Editing an antibody Fv against a Comamonas helix-turn-helix regulator

The target was a helix-turn-helix transcriptional regulator from Comamonas, possibly one domain of it: MTTEAINPIKLLSAKEVATTIGMSKSWIYDQIKKDKFPKPVRLGPQKTAWKLTDIADWVNTLPKEAAH

The starting Fv, numbered sequentially along each chain, was: VH: QVQLVQSGAEVKKPGSSVKVSCKASGGNINNLIISWVRQAPGQGLEWMGWIFLYFDATNYAQKFQGRVIITADESSNTAYMELNSLKSEDTAVYYCAKRGSSSSSSSSSGWHMGFSIWGQGTMVTVSS VL: DIVLTQTPLSLPVSLGDQASISCRSSQSLSLLALFLFLHWYLQKPGQSPKLLIYKASNRFSGVPDRFSGSGSGTDFTLKISRVEAEDLGVYFCSQSGLFLPTTFGAGTKLELK

Backbone model:
């Protein structure tokens, strides 16, 4: 059994995302407004979450966004 | 390839401030995560904080919160670390470092690769 | 903050010996495997630290294959299969995430007997 397997369906709350990347929730939502952070998926009327894989994909684009 | 060159050694009195510069070449500082790490004589490495200009974001180690200010200037391609209210225990070599590949590839920051590029260090001596 | 505990703090060796340095994390790094990684650095006297191993087991460019890293979760190891004179110095483990605070172990001094 591997100890480093990634769960591709794992969903993270805003608090979990904040803890994972090391920034505040308010920073995350500010970056969403600036189109610099992936938007969450909606799970229900009061429930949003991020796919772990969407966060990982976003991380892998940093800081490549500069060149055109 | 990215290189980081720091300002020269400084001697300071307790209670004063120091501002160390870190000039980047071979890459745009706007796209680099520049961290500051210090090392007191004979001691280990101590992370102080980082700046990522792309997000206009900084983060500071709790120990230095309120005393350290990390800034960067894209026009001069230079990062700065200012440490205020200096004490004798702040005597250390101060390093800037960036995460990522040292190669010419600009398609990936390589943030997951640790500190691949370090400045040469700046000795700051605080004595009365 | 994550605390990294290195053992031993001093490791006397003869040239040609195998050396092994341990780094133990206060929190499992496996839970954050996409975002939180362990690295190894060598600092020779009078020099800046140099990256040796990133993401626990990957040798950085130009690092000889006598260096290897392993481990996951809380327990990580750096091995040198045959110590050479240029390998002497202080080894640091470190953990870093994307924007999370970086921490360093206290260091292990590899020195001649």

Every structure and every effect of an edit described here was computed, not measured.

Design 1. We begin with light-chain F99N. In CDR-L3, Phe99 made a backbone-to-backbone hydrogen bond with the target's Ile21 and packed against Ile21, Gly22, Met23, Trp27 and Trp58. Against the starting design, F99N was predicted to leave a far poorer binder. No reliable pose emerged. A small polar amide was probably a poor substitute for a ring among such greasy neighbours.

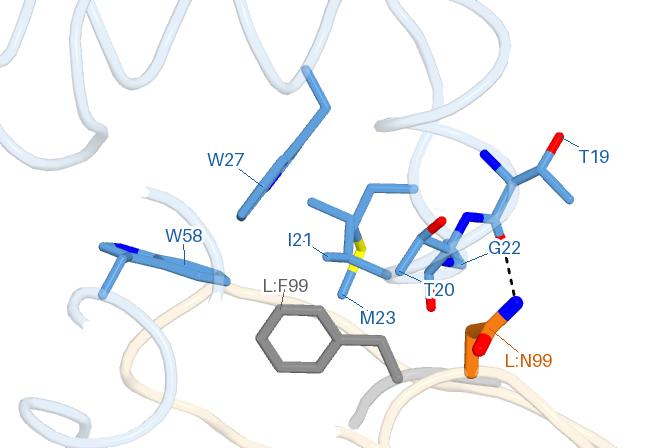
Light-chain F99N, with the old side chain gray, the new one orange, and target residues, including Ile21, Met23 and Trp58, blue. The close-ups each come from a single predicted structure, whose polar contacts are dashed; the text counts only contacts that most of the models share.

Design 2. Next came heavy-chain Y54M, in CDR-H2. Tyr54 lay against the target's Lys36 and hydrogen-bonded to it through its own backbone. Binding was modelled, and the edit hurt it. The Fv could not be placed with confidence. Methionine keeps the backbone, so the flat ring may have been what mattered.

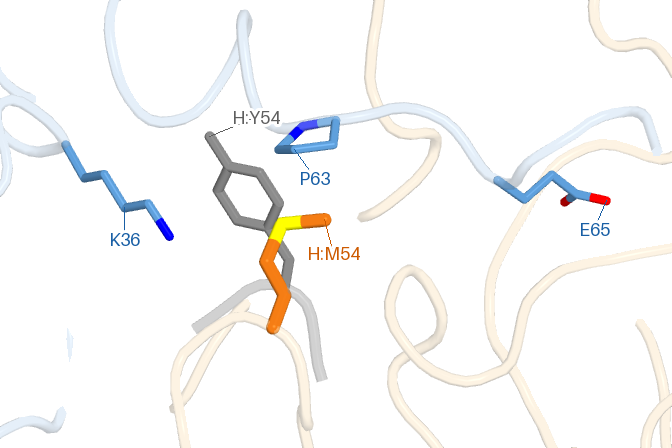
Heavy-chain Y54M with target Lys36, Pro63 and Glu65.

Design 3. Heavy-chain N59T changed a CDR-H2 residue that only grazed the target's Gly22. Upon this edit, the complex was predicted to form about as readily. Threonine brushed target Met23 instead, suggesting a peripheral position where either small polar residue would do.

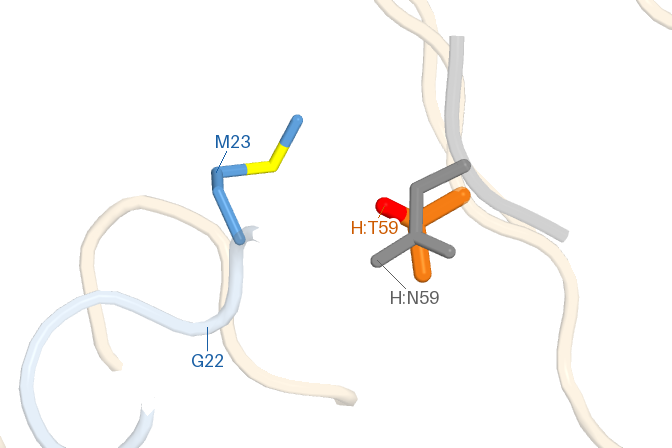
Heavy-chain N59T with target Gly22 and Met23.

Design 4. Here we had heavy-chain N31S + light-chain L100M. Asn31, in CDR-H1, rested on target Pro63, and Leu100, in CDR-L3, on target Ile21 and Gly22. The pair left predicted binding about equally potent. Serine kept the proline contact, while methionine skimmed the target from Thr19 to Gly22. Both positions seemed tolerant, although opposing effects could have cancelled.

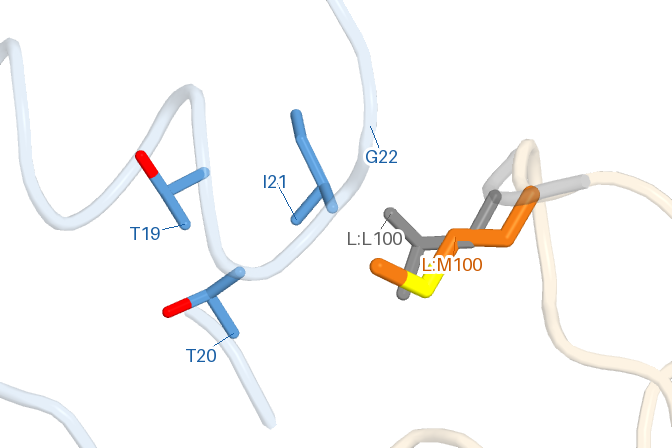
Light-chain L100M with target Thr19 through Gly22.

Design 5. Light-chain L100Y replaced that same leucine on target Ile21 and Gly22. It was predicted to leave an essentially unchanged binder. Tyrosine covered Thr19 through Gly22 and hydrogen-bonded to the Thr19 backbone, while light-chain Phe99 lost Gly22. So a wider footprint brought no evident gain.

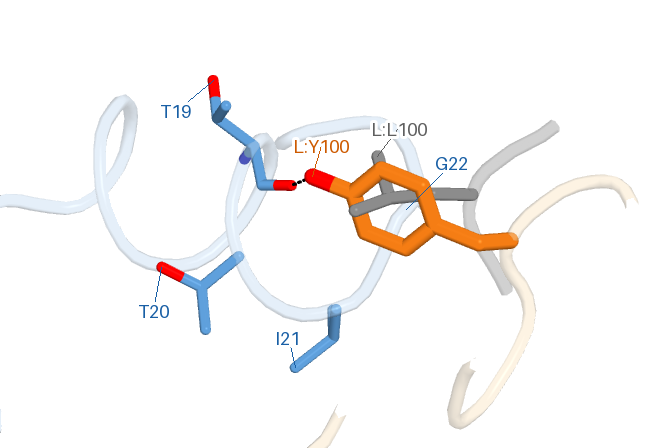
Light-chain L100Y with target Thr19 through Gly22.

Design 6. Light-chain F99R exchanged the ring that sat among the target's Ile21, Met23, Trp27 and Trp58. When binding was computed, the edit hurt it badly. There was no dependable pose to inspect, but burying a charge in this hydrophobic patch would likely be costly.

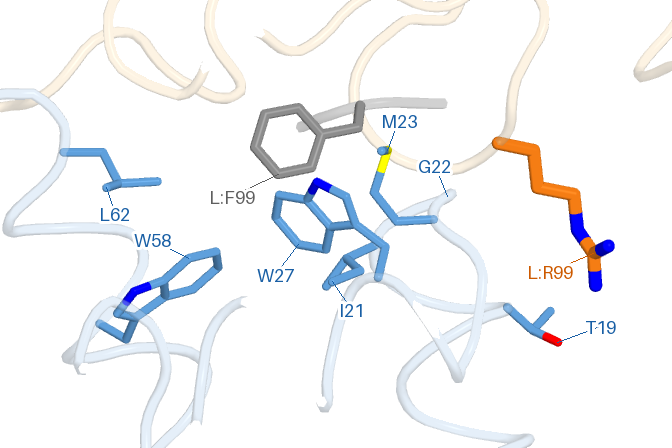
Light-chain F99R, laid onto the earlier design's pose, with target Ile21, Met23, Trp27 and Trp58.

Design 7. This one combined heavy-chain S108R + light-chain F99I. Ser108, in CDR-H3, just reached target Lys64, and Phe99 occupied the hydrophobic patch. The complex was predicted to form far less readily, and its arrangement was uncertain. The edits could not be separated, though the earlier results made the lost ring the likelier cause. Isoleucine is hydrophobic, but shorter and branched.

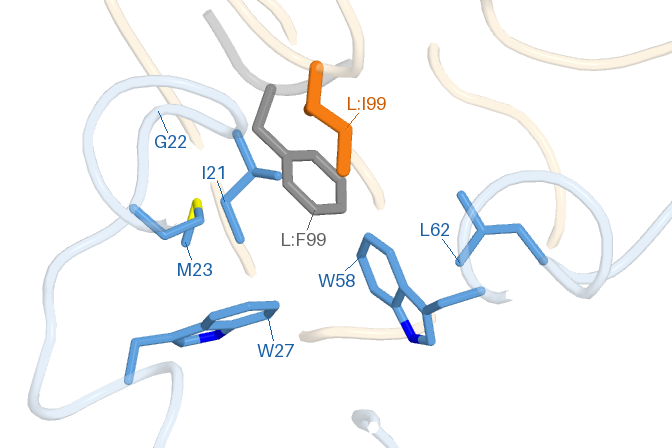
Light-chain F99I with target Ile21, Met23, Trp27 and Trp58.

Design 8. Light-chain S30A altered a CDR-L1 serine with no lasting hold on the target. The prediction was for about equally potent binding. Alanine made no steady contact either, and light-chain Phe99 lost target Gly22. The serine hydroxyl appeared dispensable.

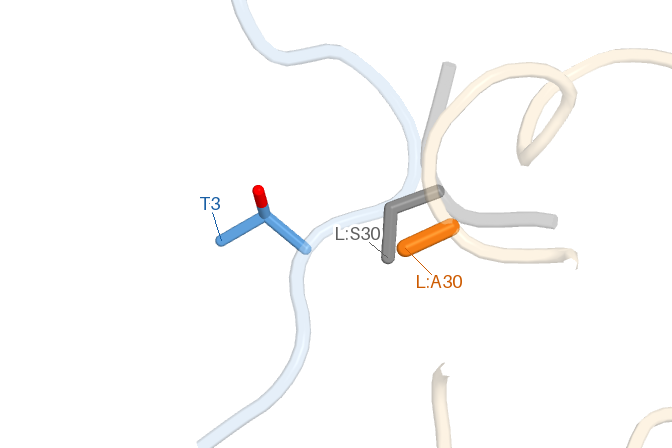
Light-chain S30A with target Thr3.

Design 9. Heavy-chain I33L, in CDR-H1, also changed a residue without persistent target contact. It was predicted to leave a better binder, and it became the working design. Leucine stayed off the target too, but heavy-chain Trp111 traded packing on target Val59 for Leu62, and light-chain Phe99 lost Trp27. Moving the side-chain branch may have resettled nearby loops, though the contacts did not explain the gain.

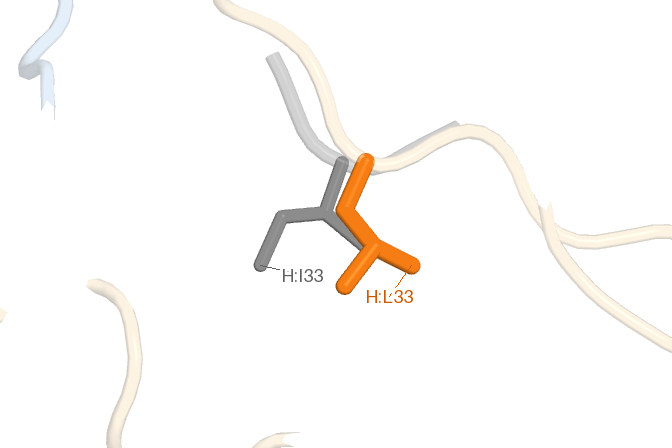
Heavy-chain I33L, with no target residue close enough to draw.

Design 10. Then came heavy-chain S107Y + S108R, in CDR-H3. Ser107 had no regular partner, while Ser108 now hydrogen-bonded to the backbone of target Asn60. Modelled against the working design, the pair hurt binding. Tyrosine grazed Asn60 and Lys64, and arginine packed on Asn60 without the hydrogen bond. Some packing appeared elsewhere, but light-chain Leu34 lost target Ile6. The missing bond or the added bulk could have been responsible.

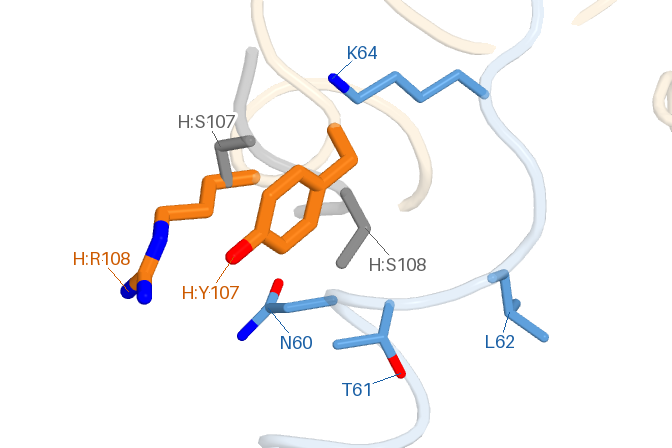
Heavy-chain S107Y + S108R with target Asn60 and Lys64, the old binder laid onto the new pose.

Design 11. Heavy-chain F55Y added a hydroxyl to a CDR-H2 ring packed against the target's Trp27, Gln31, Lys36, Trp58 and Leu62. The modelled complex formed far less readily. The pose shifted, and tyrosine hydrogen-bonded with Trp27, Gln31 and Trp58 but left Leu62. Heavy-chain Asp56 gained a salt bridge to target Lys34, while heavy-chain Lys98 lost one to target Glu65. Accommodating the hydroxyl probably cost more than the new bonds repaid.

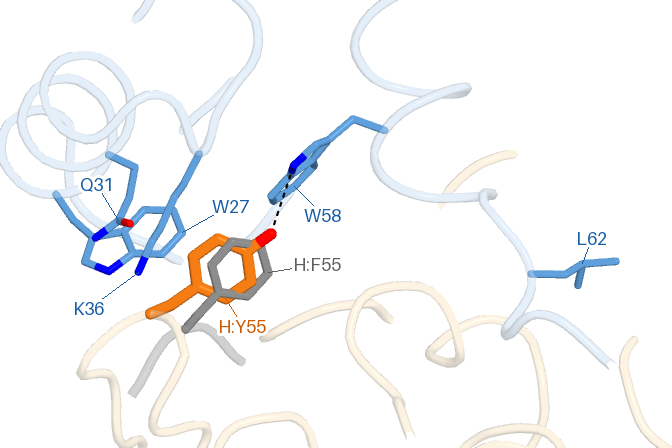
Heavy-chain F55Y with target Trp27, Gln31, Lys36, Trp58 and Leu62.

Design 12. Heavy-chain S107Y + light-chain S30W replaced serines that had no steady target contacts. The pair rendered predicted binding less potent. Tryptophan reached target Glu4, tyrosine found no stable partner, and heavy-chain Trp111 regained target Val59. The contacts offered no clear explanation. Both designs containing S107Y fell back, but neither tested it alone.

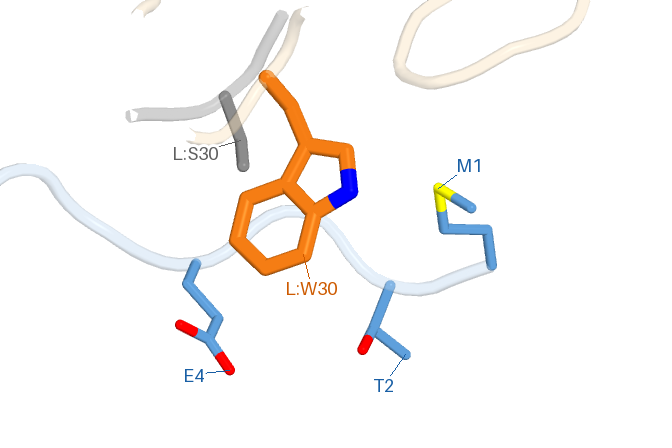
Light-chain S30W with target Met1, Thr2 and Glu4.

Design 13. Light-chain F35L changed a CDR-L1 ring that spanned the target's helical residues Thr20, Leu52, Ile55, Ala56 and Val59. It was predicted to leave a poorer binder. Leucine kept only Thr20 and Ile55. Heavy-chain Phe52 also lost target Pro63, and light-chain Leu98 lost target Ile21. The smaller side chain apparently could not cover this broad, largely nonpolar surface.

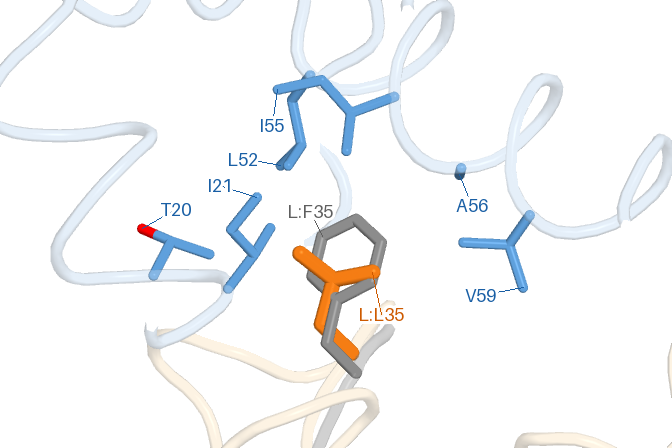
Light-chain F35L with target Thr20, Leu52, Ile55, Ala56 and Val59.

Design 14. Light-chain L100R returned to the leucine on target Ile21 and Gly22. Binding was computed, and the edit helped, so it joined I33L in the working design. Arginine packed on Gly22 and hydrogen-bonded to the Thr19 backbone, while heavy-chain Val2 and Trp111 picked up target Glu65 and Val59, respectively. Tyrosine had bonded there without benefit, before I33L, so the bond alone was an incomplete explanation. Positive charge may have suited the carbonyls at this helix's end.

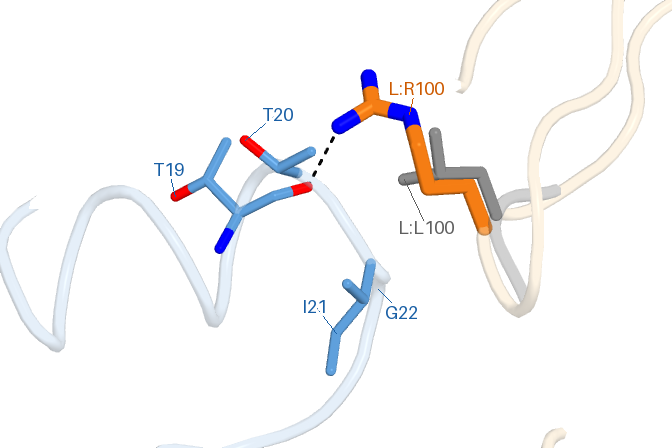
Light-chain L100R with target Thr19 through Gly22.

Design 15. Next was heavy-chain S105D + light-chain L34G. Ser105, in CDR-H3, made no sustained target contact, while Leu34, in CDR-L1, packed on target Ile6 and Leu52. The complex was predicted to form more readily, and both edits were carried forward. Neither new residue held the target, but light-chain Leu32, Ala33 and Phe99 gained packing on target Thr19, Leu52 and Ile21, respectively. Glycine may have let CDR-L1 settle differently, though neither edit could be credited alone.

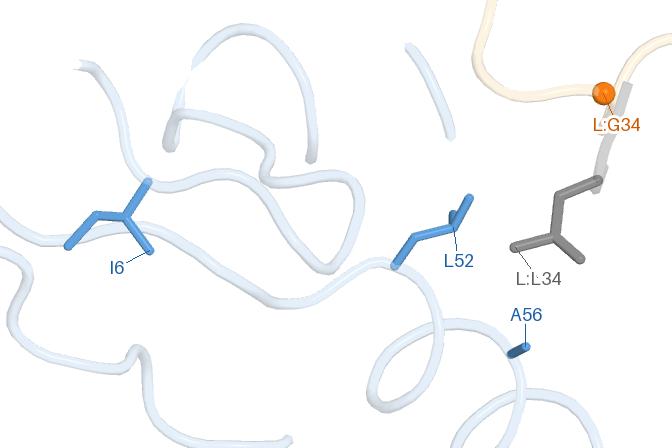
Light-chain L34G with target Ile6, Leu52 and Ala56.

Design 16. Light-chain L32K + F99M changed the leucine on target Thr19 and Thr20 and the ring now on target Ile21, Met23, Trp58 and Leu62. Predicted binding became far less potent than in the working design. Lysine merely brushed target Lys10. Methionine kept the backbone bond to Ile21 but packed only on Met23 and Trp27. Heavy-chain Trp111 also lost a hydrogen bond to the target's Pro63 backbone. Lost packing from either edit could have contributed.

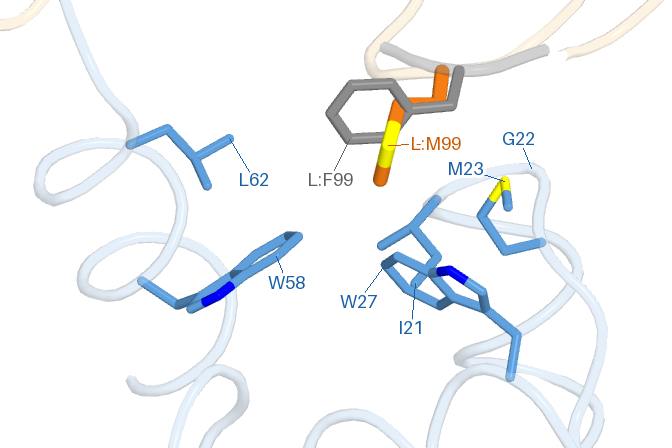
Light-chain F99M with target Ile21, Met23, Trp27, Trp58 and Leu62.

Design 17. Light-chain F99A cut the side chain on target Ile21, Met23, Trp58 and Leu62 down to a methyl group. It was predicted to leave a far poorer binder, with no trustworthy pose. Alanine could in principle make the same backbone bond, which again pointed to the ring.

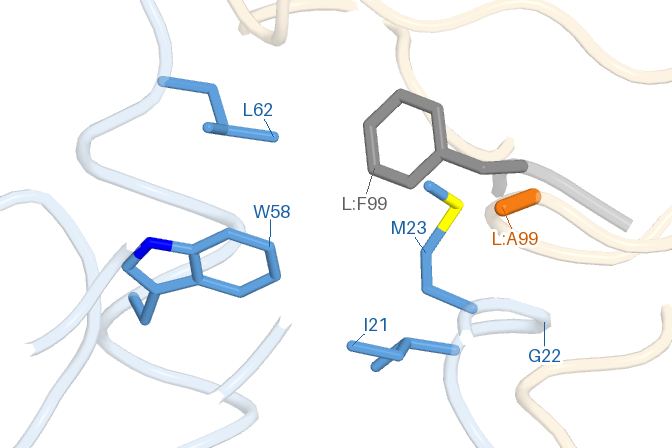
Light-chain F99A with target Ile21, Met23, Trp58 and Leu62.

Design 18. Heavy-chain Y54D replaced a tyrosine that by now rested on target Pro63. In the computed comparison, it hurt binding severely, and the docking was left unresolved. Aromatic rings stack well on proline, and a small carboxylate probably could not supply that surface. As with methionine, losing the ring was a plausible cause.

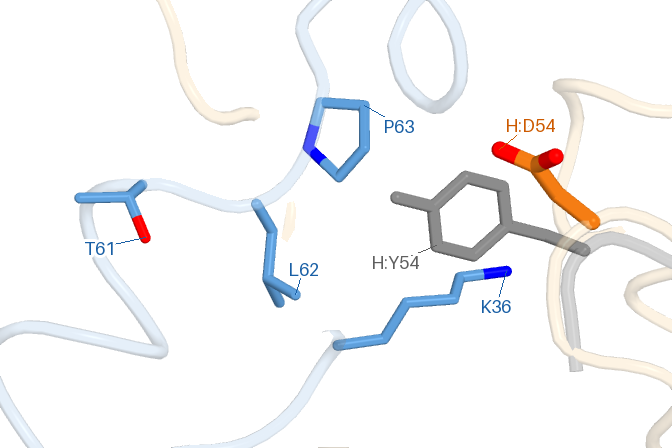
Heavy-chain Y54D with target Lys36, Leu62 and Pro63.

The best design overall was design 15, carrying heavy-chain I33L + S105D and light-chain L34G + L100R. It was predicted to bind far better than the start, with moderate confidence in its interface. Its sequence was: VH: QVQLVQSGAEVKKPGSSVKVSCKASGGNINNLLISWVRQAPGQGLEWMGWIFLYFDATNYAQKFQGRVIITADESSNTAYMELNSLKSEDTAVYYCAKRGSSSSDSSSSGWHMGFSIWGQGTMVTVSS VL: DIVLTQTPLSLPVSLGDQASISCRSSQSLSLLAGFLFLHWYLQKPGQSPKLLIYKASNRFSGVPDRFSGSGSGTDFTLKISRVEAEDLGVYFCSQSGLFRPTTFGAGTKLELK

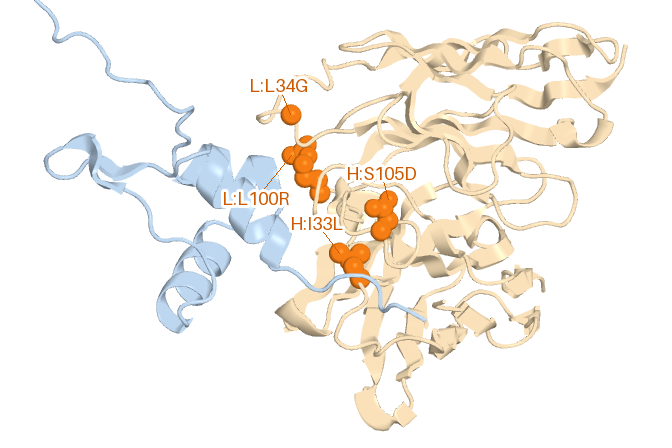
The final complex, with the target pale blue, the binder pale orange, and side chains that differ from the start as orange spheres.

So what did this target want? The predictions favored aromatic rings on its hydrophobic face: light-chain Phe99 on Ile21, Met23, Trp58 and Leu62, heavy-chain Phe55 on Met23, Trp27, Trp58 and Leu62, light-chain Phe35 on Thr20, Leu52, Ile55 and Ala56, and heavy-chain Tyr54 on Pro63. Heavy-chain Trp50, Phe52 and Trp111 and light-chain Leu98 added packing, but were never varied.

Around that core, the predictions favored light-chain Arg100 at the target's Thr19 backbone, leucine at heavy-chain 33, and light-chain Gly34 together with heavy-chain Asp105. They argued against replacing the tested rings with aliphatic, polar or charged side chains, against even a hydroxyl on heavy-chain Phe55 and, less certainly, against bulky residues at heavy-chain 107 and 108.